Researcher: The target is an HTH merR-type domain-containing protein from Actinomycetes, or possibly one domain of it.

Its sequence is: MSTPIDDDTPVYVISVAAQLSGLHPQTLRAYDRMGLVSPVRVGTRNRRYSMRDMMTLREIQRLSRDEGVNLAGIRHILDLRRETEALRQEVRRLRDLADQLSNELEAARSVAALLARRVRGNAAAGGVRDASAHEDGRPRPR

The starting design, an 83-residue minibinder, is: SNEAEGEEIFARFAEKYSEGDPDAALTGFFEQSRRWARRVSAEEFLRFARKVARGIAGLPEDERLSVIGILQFLYGEIRERGA

The two are predicted to dock like this:
Amino acid sequence: MSTPIDDDTPVYVISVAAQLSGLHPQTLRAYDRMGLVSPVRVGTRNRRYSMRDMMTLREIQRLSRDEGVNLAGIRHILDLRRETEALRQEVRRLRDLADQLSNELEAARSVAALLARRVRGNAAAGGVRDASAHEDGRPRPR
Amino acid sequence: SNEAEGEEIFARFAEKYSEGDPDAALTGFFEQSRRWARRVSAEEFLRFARKVARGIAGLPEDERLSVIGILQFLYGEIRERGA
Repeated sequence: MSTPIDDDTPVYVISVAAQLSGLHPQTLRAYDRMGLVSPVRVGTRNRRYSMRDMMTLREIQRLSRDEGVNLAGIRHILDLRRETEALRQEVRRLRDLADQLSNELEAARSVAALLARRVRGNAAAGGVRDASAHEDGRPRPR
Repeated sequence: SNEAEGEEIFARFAEKYSEGDPDAALTGFFEQSRRWARRVSAEEFLRFARKVARGIAGLPEDERLSVIGILQFLYGEIRERGA
């Protein structure tokens, strides 16, 4: 088998999705109209369900059958879960960006410090000591 | 033989696909492959899946992904059976 298909890739036609979920195709169409599970449409062709869509269908059945949540409540639960995951991903993105900027700032500060030492060293070699300058005996790697 | 039956399943998919209804072809492929997958070993299924993957290389990407997604699902069922 080559590389596994990502869970979000649209793969299953509605008849296959119905067989896999144990739901009638009519029910799957109703869920799409309600925005409960909305599969991708490919070109002018019919719906294509992803593995993540199939997992959502299974969760809907669990919430309904096992916890007695009505369909309106299930929609709210799924919407909140999607919003939560989107926020978590944005936090991860912002953390990664902050780390990247911190690294770039530290690199820039290291270069600036090296150049400032070179300037003070040149002034001291000209026979003038600046009282604000100081010697640091540990050279930085380039 | 199991190998001959697998080759027949793909031949029927190819024929049905050429008739211009890819969704019907994919539906039939799933149904026939699932019944066959219940009778074969994981090794036999992987040989079939490799032949199918090569045979669909010329199809549009979305249809290739639909076939591969079916194969990956059925392989998962075979593995669960062996657990």

Where does it sit?

Modeller: The site spans the target's N-terminal loop, from M1 to V13, the helical residues S15, V16, Q19 and L20, and strand residues including V42, R45 and R48. All structures and binding outcomes here are computed, not measured.

Researcher: The first trial is S to V at position 66, in binder helix 4. The serine hydrogen-bonds to target R48 and the V11 backbone. How would you classify it?

Modeller: Strongly affinity-reducing in the prediction, with no reliable pose. Valine has no hydroxyl, which probably costs both bonds. The start remains the working design.

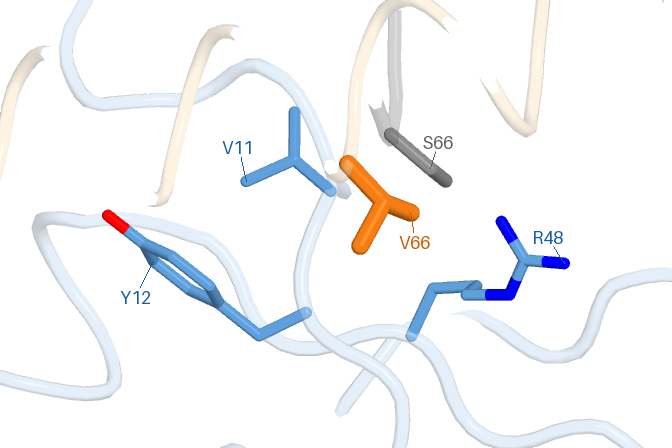
S to V at position 66 near target V11, Y12 and R48, with the old side chain gray, the new orange and target residues blue. Each close-up shows one of several predicted models, with close polar atoms joined by dashes; the discussion ignores those that don't recur across predictions.

Researcher: What is expected of A to E at position 53, in helix 3? The alanine makes no steady contact.

Modeller: Likely improved binding, so this becomes the working design. E53 packs against target M1 and hydrogen-bonds to S2, including its backbone. Binder Q72 gains an S2 backbone bond but stops packing against I5. An acidic side chain may suit the target's amino terminus.

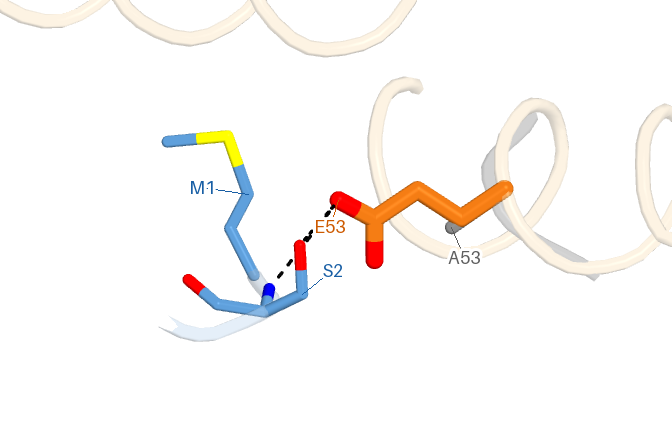
A to E at position 53, beside target M1 and S2.

Researcher: Suppose we combine T to I at position 27, R to T at 34 and Q to L at 72. In helix 2, T27 hydrogen-bonds to target S15 and R34 grazes L20. Q72, in helix 4, contacts target M1 and P4 and bonds to the S2, T3 and I5 backbone.

Modeller: Predicted binding falls sharply, with no dependable pose, so none is kept. Losing hydrogen-bonding groups at two sites is a plausible cause, but no single change can be blamed.

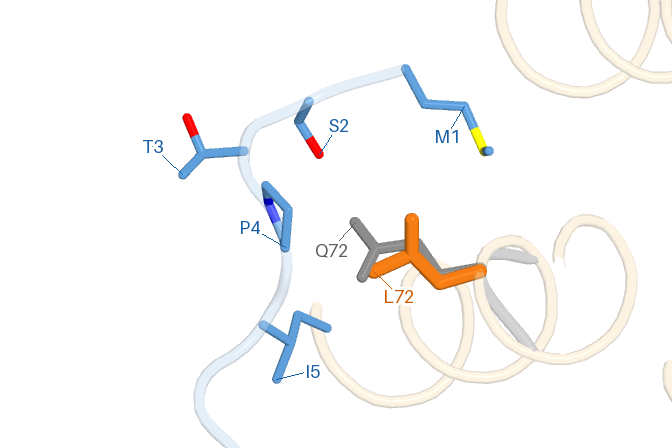
Q to L at position 72, overlaid on the earlier design's pose, with target M1 through I5.

Researcher: Classify S to N at position 66, replacing the serine that bonds to target V11 and R48.

Modeller: Predicted to be strongly affinity-reducing, so serine stays. No convincing complex emerges. Since polar asparagine fails as valine does, the site probably needs serine's small size along with its hydroxyl.

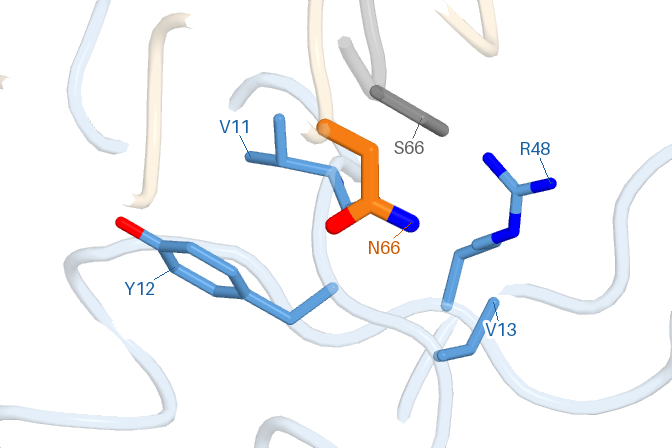
S to N at position 66, with target V11, Y12, V13 and R48.

Researcher: How should L to Y at position 46 compare? This helix 3 leucine rests against target M1.

Modeller: Likely comparable, and it isn't adopted. Tyrosine keeps that packing and bonds to the M1 backbone, but binder L65 loses target T9 and binder Q72 loses M1, perhaps offsetting the gain.

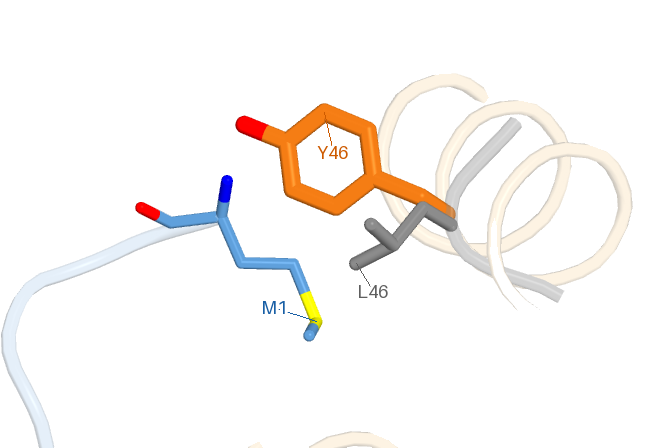
L to Y at position 46, beside target M1.

Researcher: What happens with L to F at position 26, L to G at 65 and Q to H at 72? L26 contacts target V13, L65 contacts I5 and T9, and Q72 bonds along the N-terminal backbone.

Modeller: Modelled binding drops steeply, and the set is discarded. Without a trustworthy pose, I can only suggest crowding at 26, lost packing and helix stability at 65, or altered hydrogen bonding at 72.

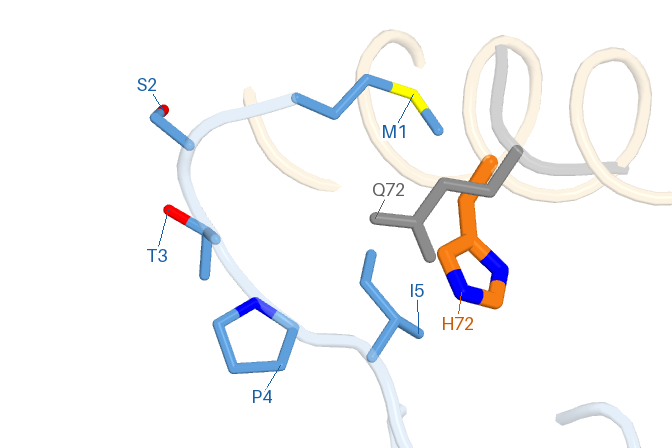
Q to H at position 72, with target M1 through I5.

Researcher: How would you class G to A at position 69? This helix 4 glycine only brushes target I5, V11 and Y12.

Modeller: As affinity-enhancing in the model, and it joins the working design. Alanine packs against target V11 and Y12, although binder E53 and Q72 lose M1 contact and L65 loses T9. The methyl probably fills a small gap and may steady the helix.

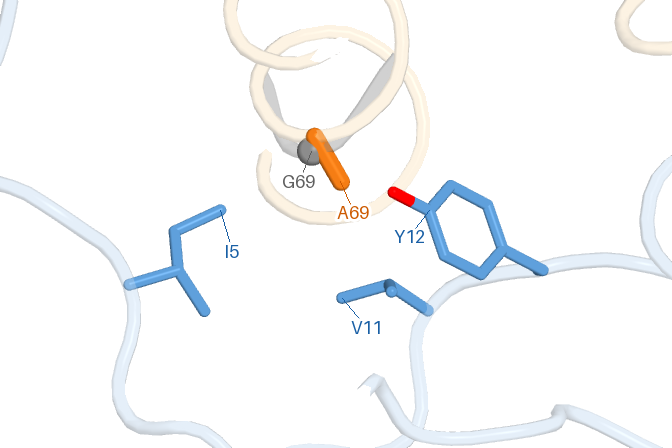
G to A at position 69, with target I5, V11 and Y12.

Researcher: What do you expect from G to L at position 28, F to A at 73 and G to D at 82? Only F73, in helix 4, has a steady contact, with target L20.

Modeller: Likely improved binding, and all three carry forward. A73 still reaches L20, binder A69 gains a backbone hydrogen bond to target Y12, and binder I70 meets V16. Removing the ring may let helix 4 settle closer, though the trial doesn't isolate that change.

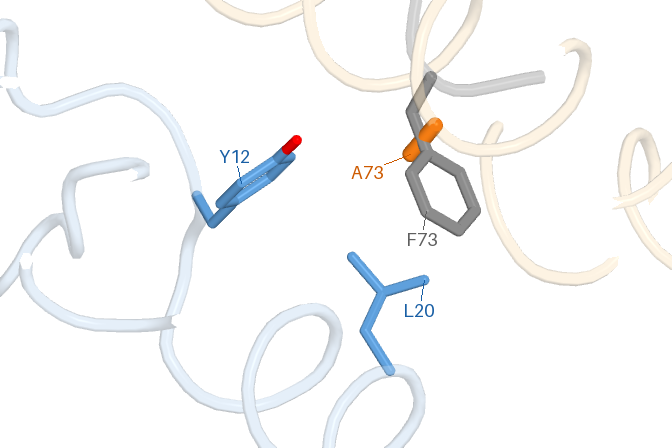
F to A at position 73, with target Y12 and L20.

Researcher: Suppose we introduce E to R at position 31, R to E at 35 and A to G at 69. E31 hydrogen-bonds to target Q19, R35 has no steady partner, and A69 sits against V11 and Y12.

Modeller: Predicted binding decreases, so the working design stands. R31 only skims Q19, while G69 keeps the backbone bond but loses the packing. Binder D23 also loses target V13. These losses apparently outweigh new N-terminal contacts from binder E53 and Q72.

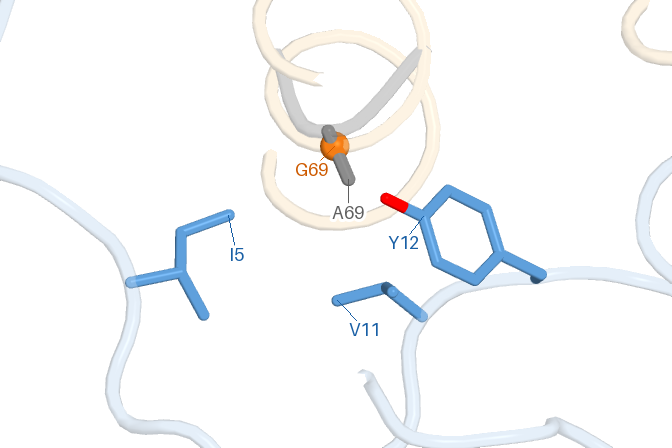
A to G at position 69, with target I5, V11 and Y12.

Researcher: Classify E to D at position 53, where glutamate now lies against target M1.

Modeller: Neutral in the prediction, so E53 stays. Aspartate makes no steady contact, suggesting that the shared negative charge may matter more than touching M1.

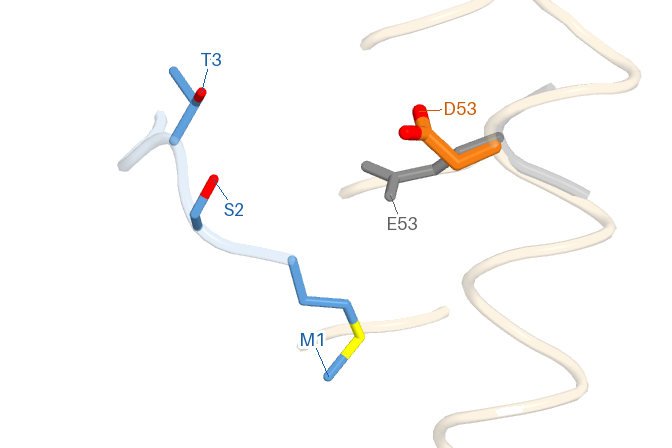
E to D at position 53, with target M1, S2 and T3.

Researcher: What is the outlook for W to L at position 36, L to E at 46 and E to I at 63? W36 has no steady contact, L46 touches target M1, and E63 forms salt bridges with R45 and R48.

Modeller: Likely comparable binding, and none is retained. L36 stays out of contact, E46 hardly reaches M1, I63 loses both bridges, and binder S66 loses its R48 bond. The contacts don't explain why this costs so little.

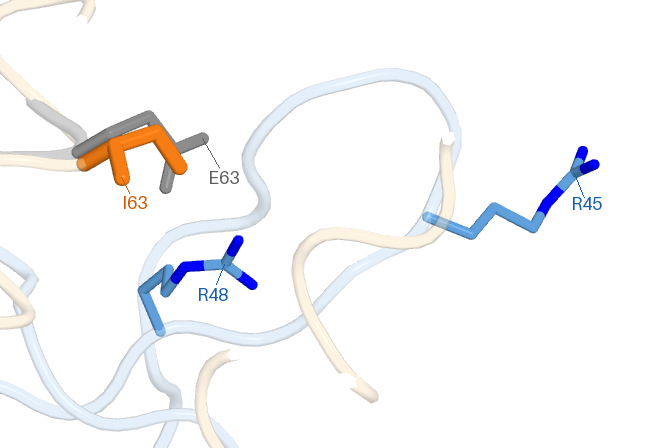
E to I at position 63, with target R45 and R48.

Researcher: What happens with A to E at position 42, a helix 3 residue with no steady target contact?

Modeller: Computed binding stays put, and alanine remains. Glutamate finds no partner either, presumably because it lies outside the interface.

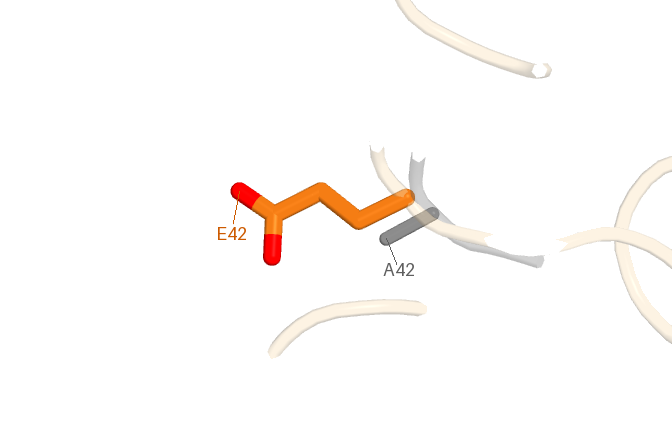
A to E at position 42, with no target residue close enough to draw.

Researcher: How does D to R at position 62 classify? The helix 4 aspartate leans on target V42.

Modeller: As neutral for predicted affinity, so D62 stays. Arginine also packs against V42, suggesting this contact is indifferent to charge.

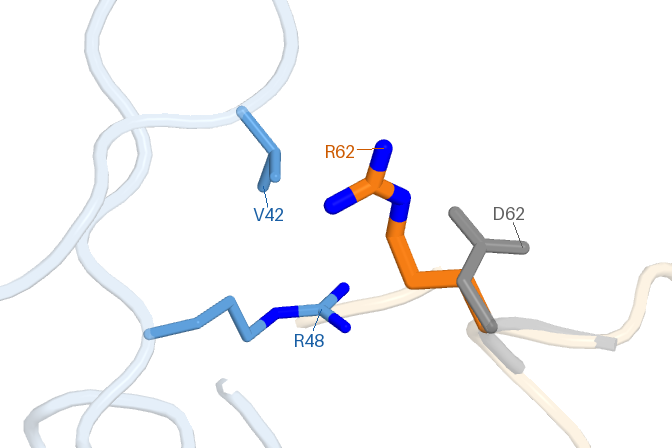
D to R at position 62, with target V42 and R48.

Researcher: Give the expected outcome of Y to L at position 75, where helix 4 meets target M1.

Modeller: Likely similar binding, and tyrosine is kept. Leucine still contacts M1, and binder E53 gains a hydrogen bond to target T3. Either hydrophobic side chain seems adequate.

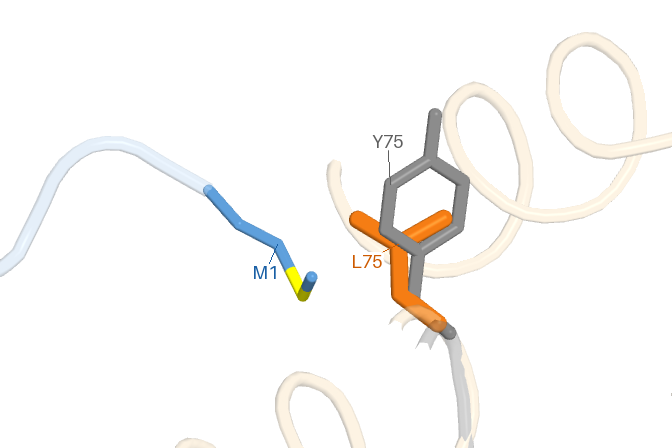
Y to L at position 75, beside target M1.

Researcher: And if we introduce L to Y at position 65? The leucine lies against target I5.

Modeller: Predicted binding holds level, so L65 stays. Tyrosine packs against the same residue, and its extra bulk apparently adds nothing.

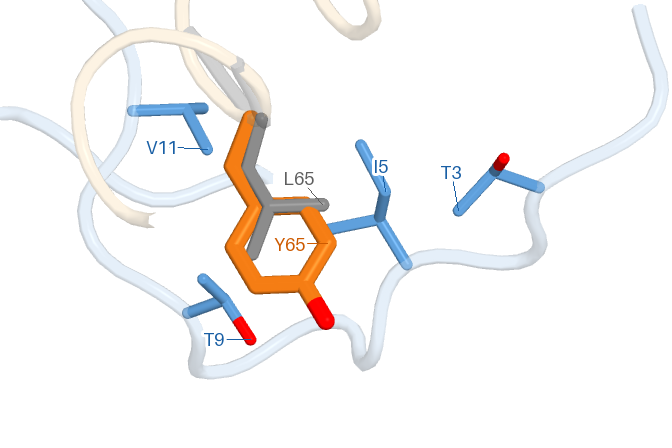
L to Y at position 65, with target T3, I5, T9 and V11.

Researcher: Classify E to A at position 53, I to L at 68 and A to G at 69 together. E53 contacts target M1, I68 contacts T3 and I5, and A69 contacts V11 and Y12.

Modeller: Affinity-reducing in the model, and not carried forward. A53 loses contact, L68 only grazes I5, and G69 retains just its backbone bond. Binder A73 gains target Y12, but the E63 bridge to target R48 and the Q72 bond to target T3 disappear. Looser packing along the loop is a likely cause, consistent with undoing two earlier gains.

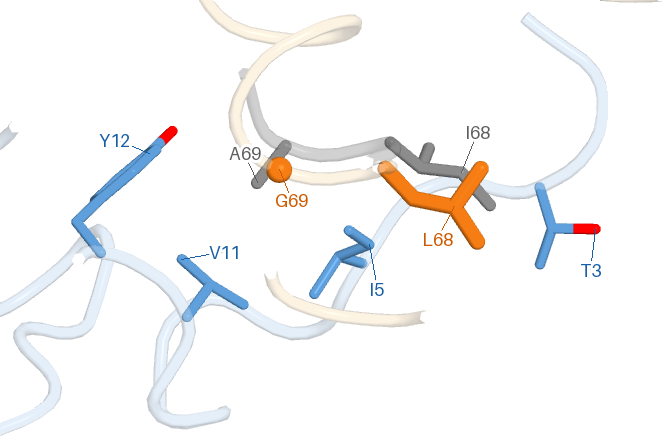
A to G at position 69 and I to L at 68, with target T3, I5, V11 and Y12.

Researcher: What is expected of E to R at position 31, L to Y at 71 and E to D at 77? E31 bonds to target Q19, while L71 and E77 lightly touch M1 and L20, respectively.

Modeller: Likely impaired binding, so these are set aside. R31 scarcely reaches Q19, and Y71 and D77 make no steady contact, though binder E53 gains a bond to target T3. Both variants with R31 fare worse, which implicates the lost Q19 bond, but neither isolates it.

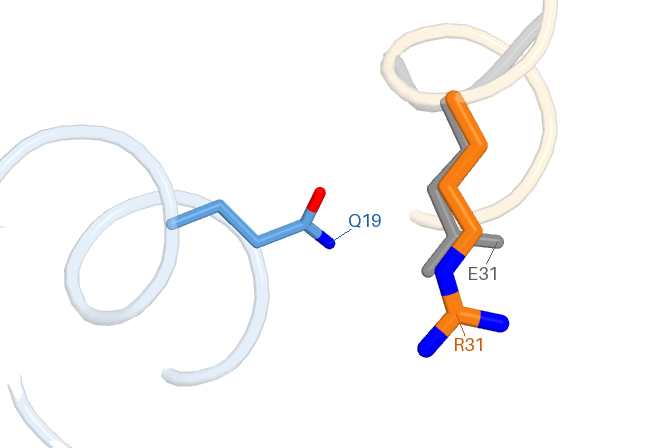
E to R at position 31, beside target Q19.

Researcher: Which design ranks best overall?

Modeller: The one carrying A to E at position 53, G to A at 69, G to L at 28, F to A at 73 and G to D at 82. Its predicted binding is far better than the start's, with a confidently modelled interface.

Its sequence is: SNEAEGEEIFARFAEKYSEGDPDAALTLFFEQSRRWARRVSAEEFLRFARKVERGIAGLPEDERLSVIAILQALYGEIRERDA

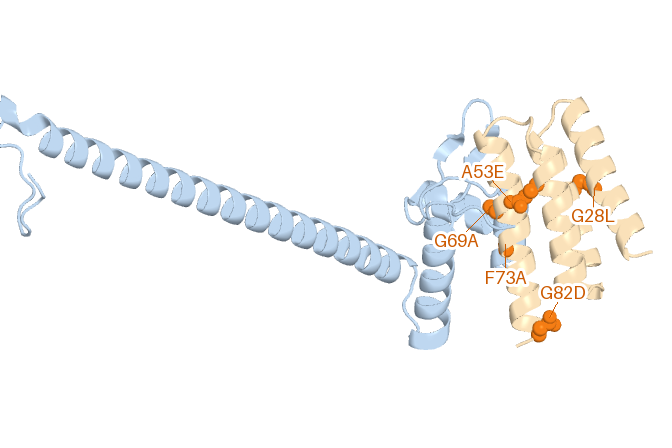
The whole final complex, with the target pale blue, the binder pale orange and side chains differing from the start as orange spheres.

Researcher: So what does this target want from a binder?

Modeller: The predictions favor a helix 4 that fits closely against the target's loop, with serine at 66 bonding to the V11 backbone and alanine at 69 packing against V11 and Y12. They also favor an acidic residue at 53, near the target's amino terminus. Evidence from combined changes is less direct, but supports a small side chain at 73, hydrogen-bonding T27, E31 and Q72, and hydrophobic packing from binder positions 26, 65 and 68. Binder F30 covers target V16, Q19 and L20, but is never varied.

Positions 42, 46, 62, 63 and 75 tolerate the changes tried. The predictions argue against valine or asparagine at 66, glycine at 69 and, more tentatively, arginine at 31 or leucine or histidine at 72.